# Reshaping a nanobody against a DUF4326 protein

The target is a DUF4326 domain-containing protein from Rhodobacterales, possibly one domain of a longer chain. Its site combines a nonpolar patch between helices with a largely acidic flank.

Target sequence: MTPRRIHWTRFEGKLPAGAKSIARPSRWGNPFRIGDPHPDHGHPMTRDDVVDLFADWIGRPEQQALRSLARPALAGHDLACSCPDGARCHGDGWLALLAAPDDGA

Starting nanobody: QVQLQESGGGLVQAGGSLRLSCAASGGNFIFYTVGWFRQAPGKEREFVAASRMSDGSTYYADSVRGRFTISRDNAKNTVYLEMNSLKPEDTAVYYCAAIYVSYRDVYSPSGYKFWGQGTQVTVSS

Folding the sequences together gives this model.
């Protein structure tokens, strides 16, 4: 079964069995927040902004240790966050990482 | 930020083959889908093919399916477009482009944020 990004909030009860939260304050959370000033442009960030910035940020060399920790913690699990179903989400980045071969580079 | 450089264009007779390359730098490509678009004079830029860099999923326009093959080499951050059975209608400037993996629509050029400068492909009859 292929892991998916699923919608979940604390108001919906317990996290589904086998799922892992990627929402804040988890270390897998998106450090870019909707409504915060964009680091390069200053405008309040939209969902598109925070998802784009996350993809660029998580791919940097400085996040290698975090990526290495993510594989054993998240591989094989559905990834839960508060984003609406079908919406772009930082979880798409985690799913891409987990689908890629682990070449250690 | 992501930078893309195409190469491999040229002049070839109908029925011939070419291989285009798209070399990428400035990012971690597993977080992108890399696509090829083409634009003939007086026409709009149209989708040709794309590869999702994380898992190698491929997408083709109907007009090239069966004749073109897209592939990736993640170690080199490079995507290849092998073009076989070329027709004069394939004549165009070919552009490499990248879109974040979180976008579902890989076919529209409007979602692609990063573009190469283009390489000319000319197919003579």
């Amino acid at each position: 079964m292929t892991p998916r990004r699923i919608h979940w909030t604390r108001f919906e009860g317990k996290l589904p069995a086998g799922a892992k939260s990627i929402a804040r304050p988890s270390r897998w959370g998106n450090p870019f927040r909707i409504g915060d000033p964009h680091p390069d442009h200053g405008h309040p960030m939209t969902r598109d902004d925070v998802v784009d910035l996350f993809a660029d940020w998580i791919g940097r060399p400085e996040q290698q240790a975090l990526r290495s920790l993510a594989r054993p913690a998240l591989a094989g699990h559905d990834l839960a966050c508060s984003c609406p179903d079908g919406a772009r989400c930082h979880g798409d980045g985690w799913l891409a990482l987990l689908a890629a071969p682990d070449d250690g580079a | 930020q992501v930078q893309l450089q195409e190469s491999g264009g040229g002049l070839v007779q109908a029925g011939g083959s070419l291989r285009l390359s798209c070399a990428a730098s400035g990012g971690n490509f597993i977080f992108y889908t890399v696509g090829w678009f083409r634009q003939a004079p007086g026409k709009e830029r149209e989708f040709v093919a794309a590869s999702r860099m994380s898992d190698g999923s491929t997408y083709y326009a109907d007009s090239v399916r069966g004749r073109f093959t897209i592939s990736r080499d993640n170690a080199k951050n490079t995507v290849y477009l092998e073009m076989n059975s070329l027709k004069p209608e394939d004549t165009a400037v070919y552009y490499c482009a990248a879109i974040y993996v979180s976008y579902r629509d890989v076919y529209s050029p409007s979602g692609y944020k990063f573009w190469g400068q283009g390489t000319q492909v000319t197919v003579s009859s």

Numbering runs sequentially along each chain, with no antibody scheme. All structures and binding effects here are inferred by computation, and none has been observed.

Initially, the binder's CDR1 loop lies against target I58, G59 and L97, CDR2 meets A96, and CDR3 faces D52, D56, R88 and D92. Each variant is built from and compared with the reference, the best design so far.

## 1. F114H

What does histidine do at the end of CDR3? F114H is predicted to impair binding. Neither ring keeps a steady hold on the target, so the contacts leave this loss unexplained.

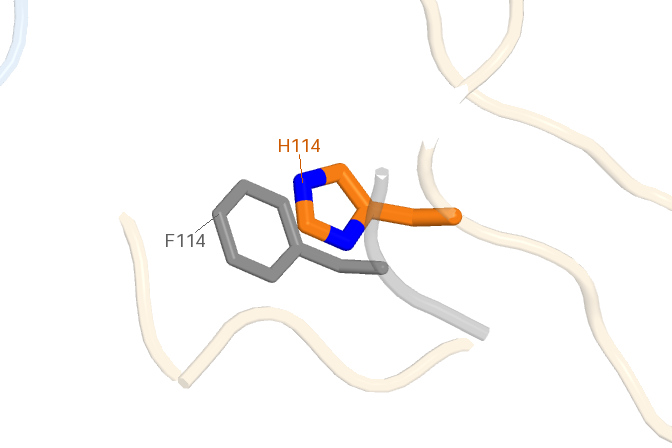
F114H is shown with the old side chain gray and the new orange, while target residues, blue in other close-ups, are too distant to draw. Dashes in these pictures mark polar contacts in a single prediction; a bond that most other predictions lack is treated as absent in the text.

## 2. Y32F+K113R

How do two conservative changes fare together? Y32F+K113R scores far below the reference. In CDR1, Y32 hydrogen-bonds to target D56, while K113 in CDR3 only grazes D52. The variant has no reliable placement, and either change could be responsible.

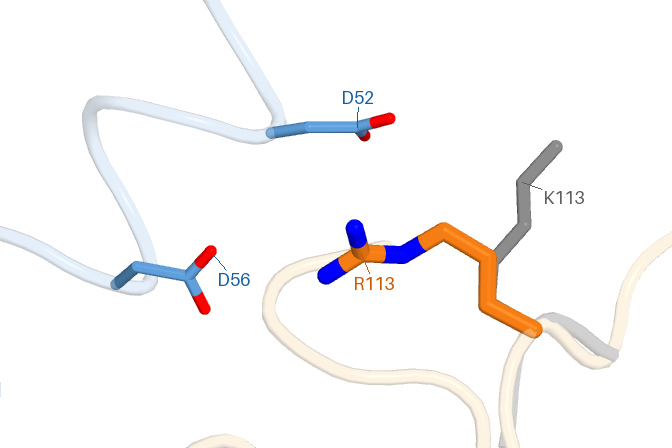
K113R is overlaid on the reference pose beside target D52 and D56.

## 3. R104K

Can lysine stand in for a CDR3 arginine? R104K leaves predicted binding about unchanged, and the reference stays. R104 forms a salt bridge with target D92, whereas lysine finds no lasting partner, suggesting that this bridge contributes little.

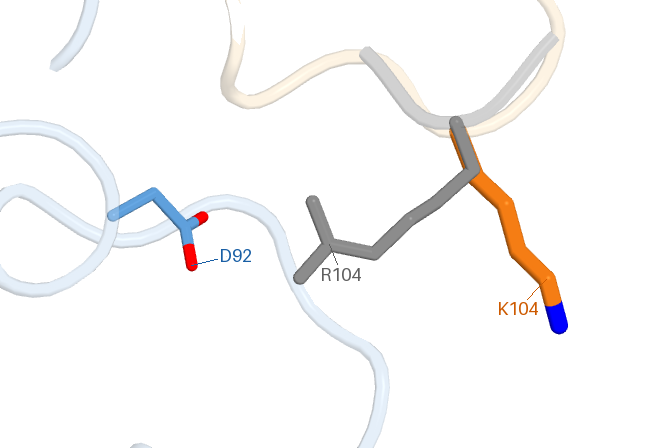
R104K is shown with target D92.

## 4. S54V

What if CDR2 carries a greasier side chain? S54V is much less likely to bind, by the model. S54 rests against target A96, but with valine no dependable pose emerges. Branching next to the backbone may fit poorly here.

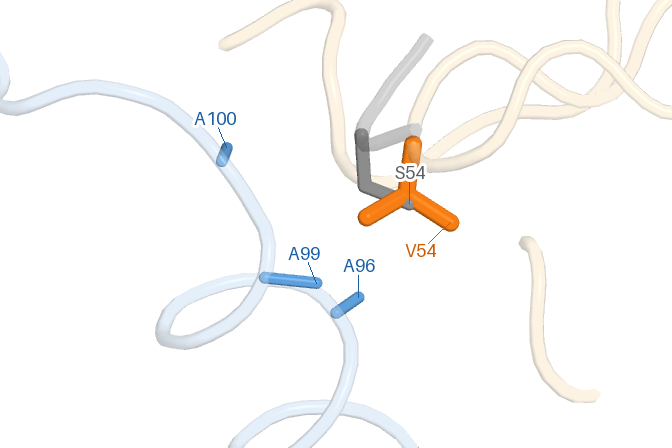
S54V appears with target A96, A99 and A100.

## 5. Y100A+S102D

What happens when CDR3 trades a ring for a methyl and gains an acid? Y100A+S102D is predicted to destabilize the complex. Binder residue 100 gives up its packing against target D52, A55 and D56 and its hydrogen bond to D56. D102 turns serine's hydrogen bond with target R88 into a salt bridge, but sits near the like-charged D92. Binder Y32 and Y103 also lose hydrogen bonds, so the costs plausibly outweigh the gain.

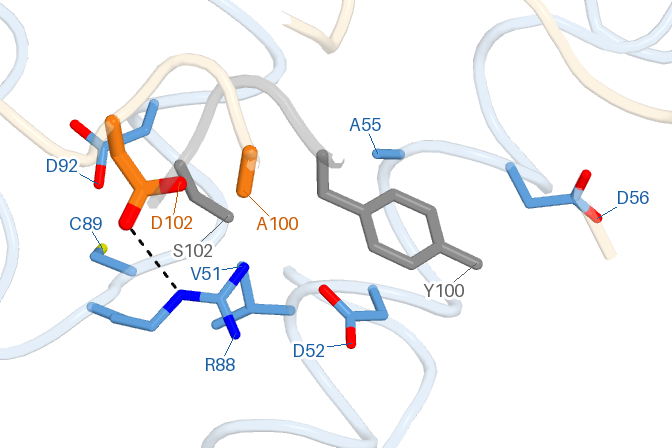
Y100A+S102D is drawn with target D52, A55, D56, R88 and D92.

## 6. Y100A+S102D+Y103R

And if arginine joins that pair? Y100A+S102D+Y103R is predicted to stabilize the complex and becomes the reference. Only Y103R separates it from variant 5, so that change accounts for the turnaround. Where tyrosine hydrogen-bonds to target R88, arginine forms a salt bridge with target D52. It still lies against R88, but binder D102, paired with R88, may soften the repulsion. Binder F31 also gains contact with target A55 and R67.

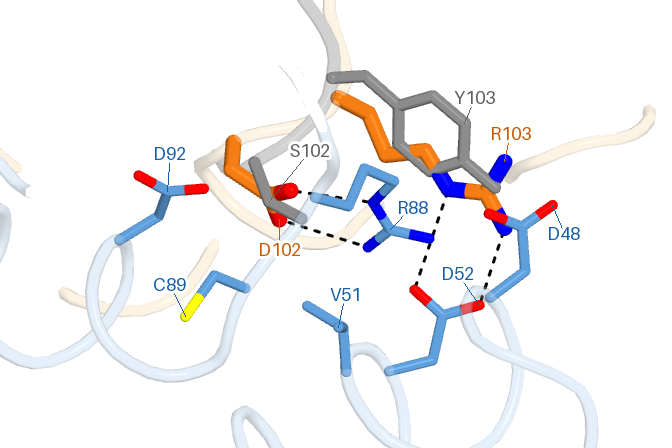
S102D+Y103R is shown among target D48, D52, R88 and D92.

## 7. F31N

Can an amide replace a CDR1 ring? F31N is predicted to impair binding severely. F31 nestles among target A55, I58, G59, R67, G93 and L97, while the asparagine variant cannot be placed with confidence. A small polar group probably cannot fill this mostly nonpolar pocket.

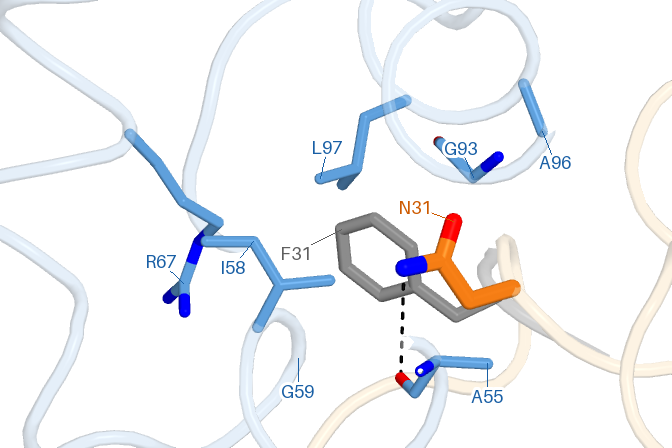
F31N appears with target A55, I58, G59, R67, G93 and L97.

## 8. F114H

How does histidine at 114 fare in the present reference? This time F114H scores above it and is carried forward. Phenylalanine only brushes target D56, whereas histidine hydrogen-bonds to it. That bond is absent in variant 1, so the intervening CDR3 changes may have brought the acid within reach.

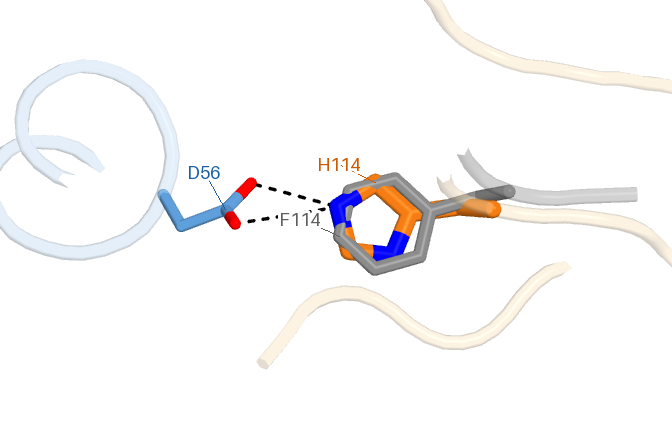
F114H is shown beside target D56.

## 9. I30V+Y32F

What comes of trimming two CDR1 side chains? I30V+Y32F is predicted to improve binding and becomes the reference. Binder residue 30 shifts from target A100 to L97, and residue 32 exchanges its hydrogen bond to D56 for packing against A55 and D56. With binder H114 now serving D56, the hydroxyl may be dispensable, though neither change can claim the gain alone.

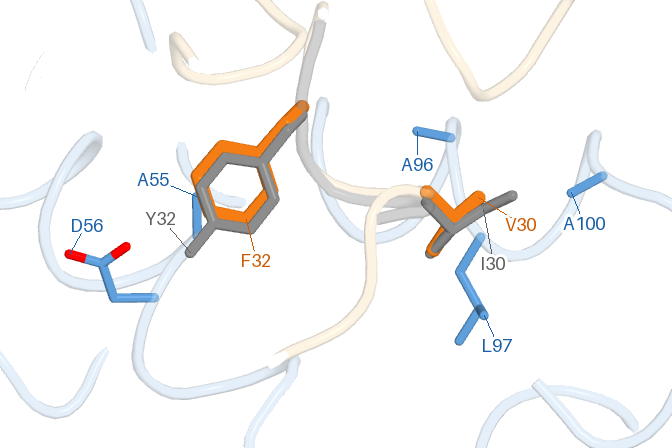
I30V+Y32F is drawn with target A55, D56, L97 and A100.

## 10. G27E+V30D

How does CDR1 respond to two acids? G27E+V30D scores far below the reference. G27 skims target G59 and V30 leans on L97, but the variant finds no convincing pose. Burying a charge against leucine could be costly, as could losing glycine's flexibility.

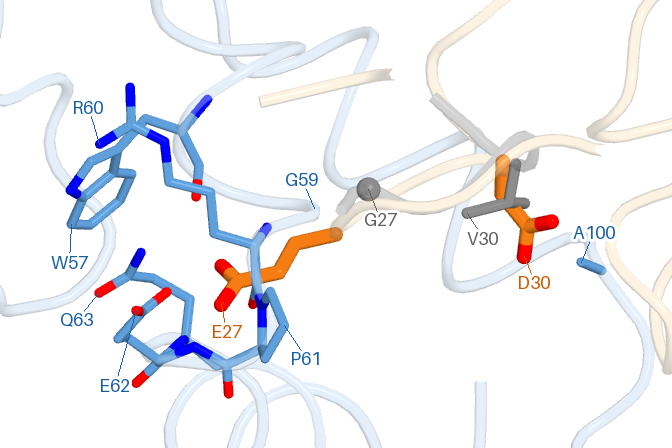
G27E+V30D is overlaid on the reference pose near target G59, R60, E62 and A100.

## 11. F31Y+S54T+R103K

What about one conservative change in each CDR? F31Y+S54T+R103K is predicted to destabilize the complex greatly. The original residues occupy the target's pocket, touch A96 and form salt bridges with D52 and, by now, D48. The variant's placement is uncertain, and the three effects cannot be separated.

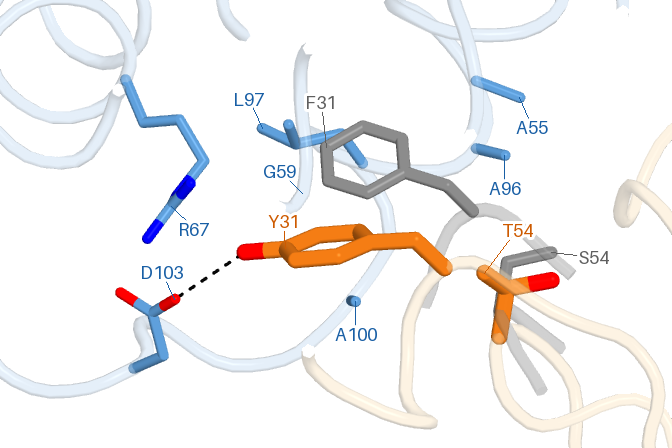
F31Y+S54T appears with target A55, G59, R67, A96 and L97.

## 12. F32S

Will serine serve at position 32? By the model, F32S is far less likely to bind. F32 covers target A55 and D56, and without it no reliable pose remains. Since tyrosine and phenylalanine can each support an interface, the ring's bulk probably matters.

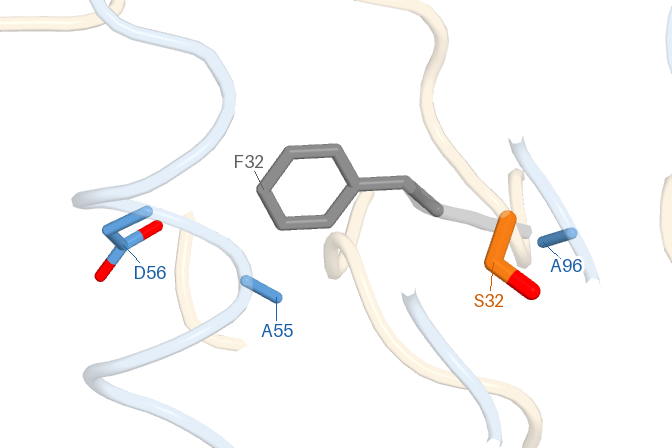
F32S is superimposed on the reference pose with target A55, D56 and A96.

## 13. A100Y

What if tyrosine returns to binder position 100? A100Y scores about level with the reference, so alanine stays. Alanine hardly reaches the target, while tyrosine regains its packing on D52, A55 and D56 and its hydrogen bond. However, binder R103 loses its bridge to D52, and F31 and F32 lose some packing. The gains and losses appear to cancel.

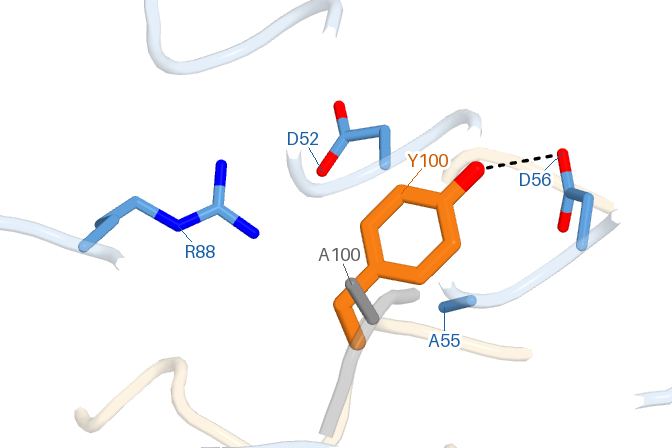
Binder A100Y is shown with target D52, A55, D56 and R88.

## 14. R103E+H114K

Can CDR3's charges be redistributed? R103E+H114K is predicted to impair binding sharply. R103 pairs with target D48 and D52, and H114 bonds to D56, but the variant has no trustworthy pose. Glutamate facing those acids is a likely cause, although lysine may contribute.

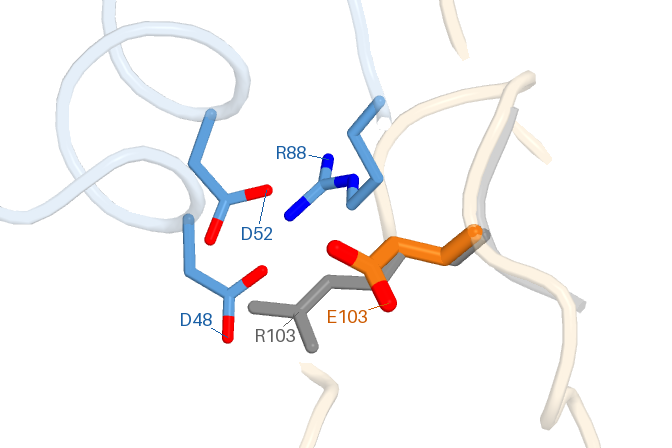
R103E is overlaid on the reference pose with target D48, D52 and R88.

## 15. S54V+D102Y+R103E

What if the CDR3 acid moves along one place, with tyrosine behind it and valine in CDR2? S54V+D102Y+R103E scores far below the reference. It replaces the partners of target A96, R88, D48 and D52, leaving no well-defined complex. S54V is already damaging alone in variant 4, so we learn little about D102Y.

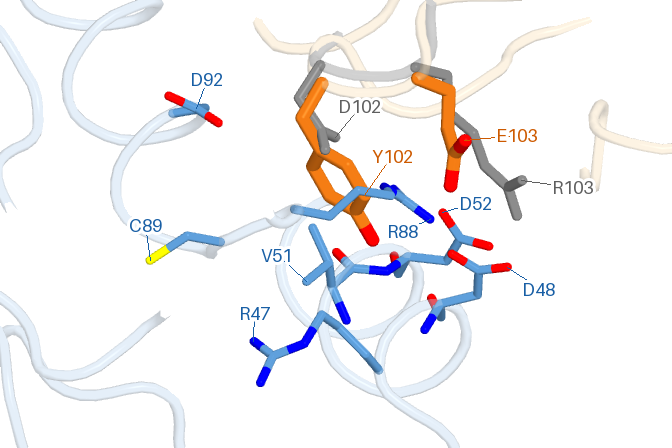
D102Y+R103E is laid over the reference pose near target D48, D52, R88 and D92.

## 16. G26W+V101M

What do larger nonpolar side chains bring? G26W+V101M is predicted to destabilize the complex. In CDR1, tryptophan packs against target R60 and P61, which glycine scarcely reaches. In CDR3, methionine keeps valine's contact with A96 and adds D92. Binder N28 leaves target G59, so the extra bulk may disturb the loops, but the contacts offer no clear explanation.

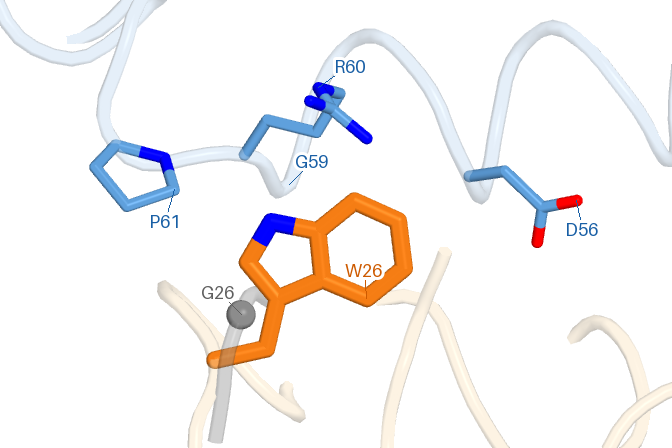
G26W appears with target D56, G59, R60 and P61.

## 17. S54K+R104Q

Can a positive charge move from CDR3 to CDR2? S54K+R104Q is less likely to bind, by the model. Lysine touches target A96 as serine does, and glutamine loses only arginine's glancing contact with G86, so the cause is unclear. That lysine fits at all suggests valine's trouble at 54 is shape more than size.

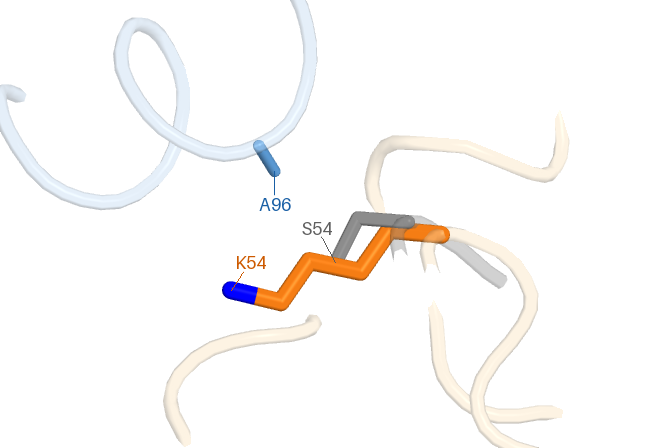
S54K is shown beside target A96.

## 18. F31T+D102S

How do small hydroxyl side chains fare at 31 and 102? F31T+D102S is predicted to impair binding greatly. Threonine hydrogen-bonds to the backbone of target A55 but loses the ring's reach to I58, G59 and R67. Serine reduces the salt bridge with R88 to a hydrogen bond, and binder H114 loses its bond to D56. Any of these losses could contribute.

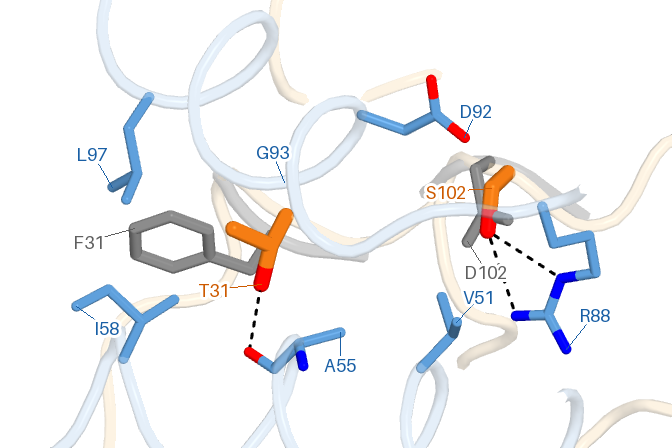
F31T+D102S is drawn with target A55, I58, R88, D92, G93 and L97.

## 19. F31Y

What does a single added hydroxyl do at 31? F31Y scores far below the reference. Phenylalanine fits between target I58, L97 and their neighbours, whereas tyrosine yields no reliable pose. The pocket probably lacks room or a partner for the hydroxyl, which could suffice to explain variant 11.

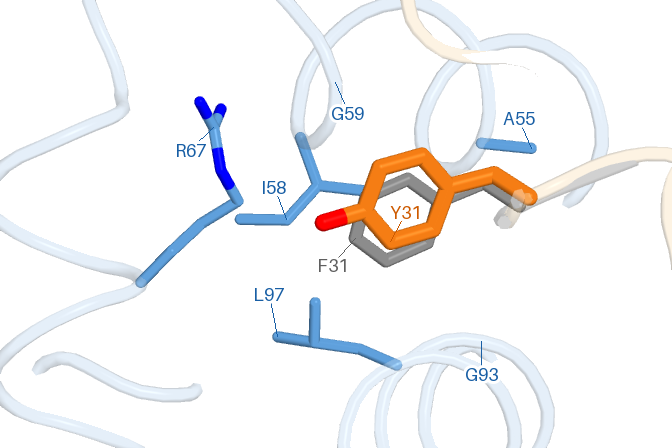
F31Y appears with target A55, I58, G59, R67, G93 and L97.

## What the target wants

The best design is variant 9, which carries I30V+Y32F+Y100A+S102D+Y103R+F114H. It scores far above the start, and its interface is confidently predicted.

Final sequence: QVQLQESGGGLVQAGGSLRLSCAASGGNFVFFTVGWFRQAPGKEREFVAASRMSDGSTYYADSVRGRFTISRDNAKNTVYLEMNSLKPEDTAVYYCAAIAVDRRDVYSPSGYKHWGQGTQVTVSS

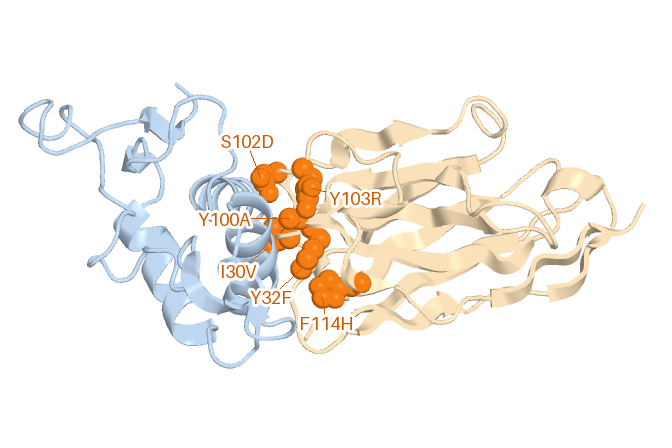
The final complex shows the target in pale blue and the binder in pale orange, with side chains that differ from the start as orange spheres.

The predictions favor a nonpolar CDR1, with phenylalanine at 31 in the pocket around target I58 and L97, an aromatic ring at 32 over A55 and D56, and an aliphatic residue at 30. In CDR2, they favor keeping serine at 54 against target A96.

In CDR3, they favor complementary charges and hydrogen bonds: arginine at 103 facing target D48 and D52, accompanied by aspartate at 102 facing R88, and, in that setting, histidine at 114 reaching D56. Binder position 100 accepts alanine or tyrosine, and 104 accepts arginine or lysine in the starting design.

The predictions argue against polar or hydroxyl-bearing replacements at 31, serine at 32 and valine at 54. Acids at 27, 30 or 103 and extra bulk at 26 and 101 also look unfavorable, though that evidence comes only from combined changes.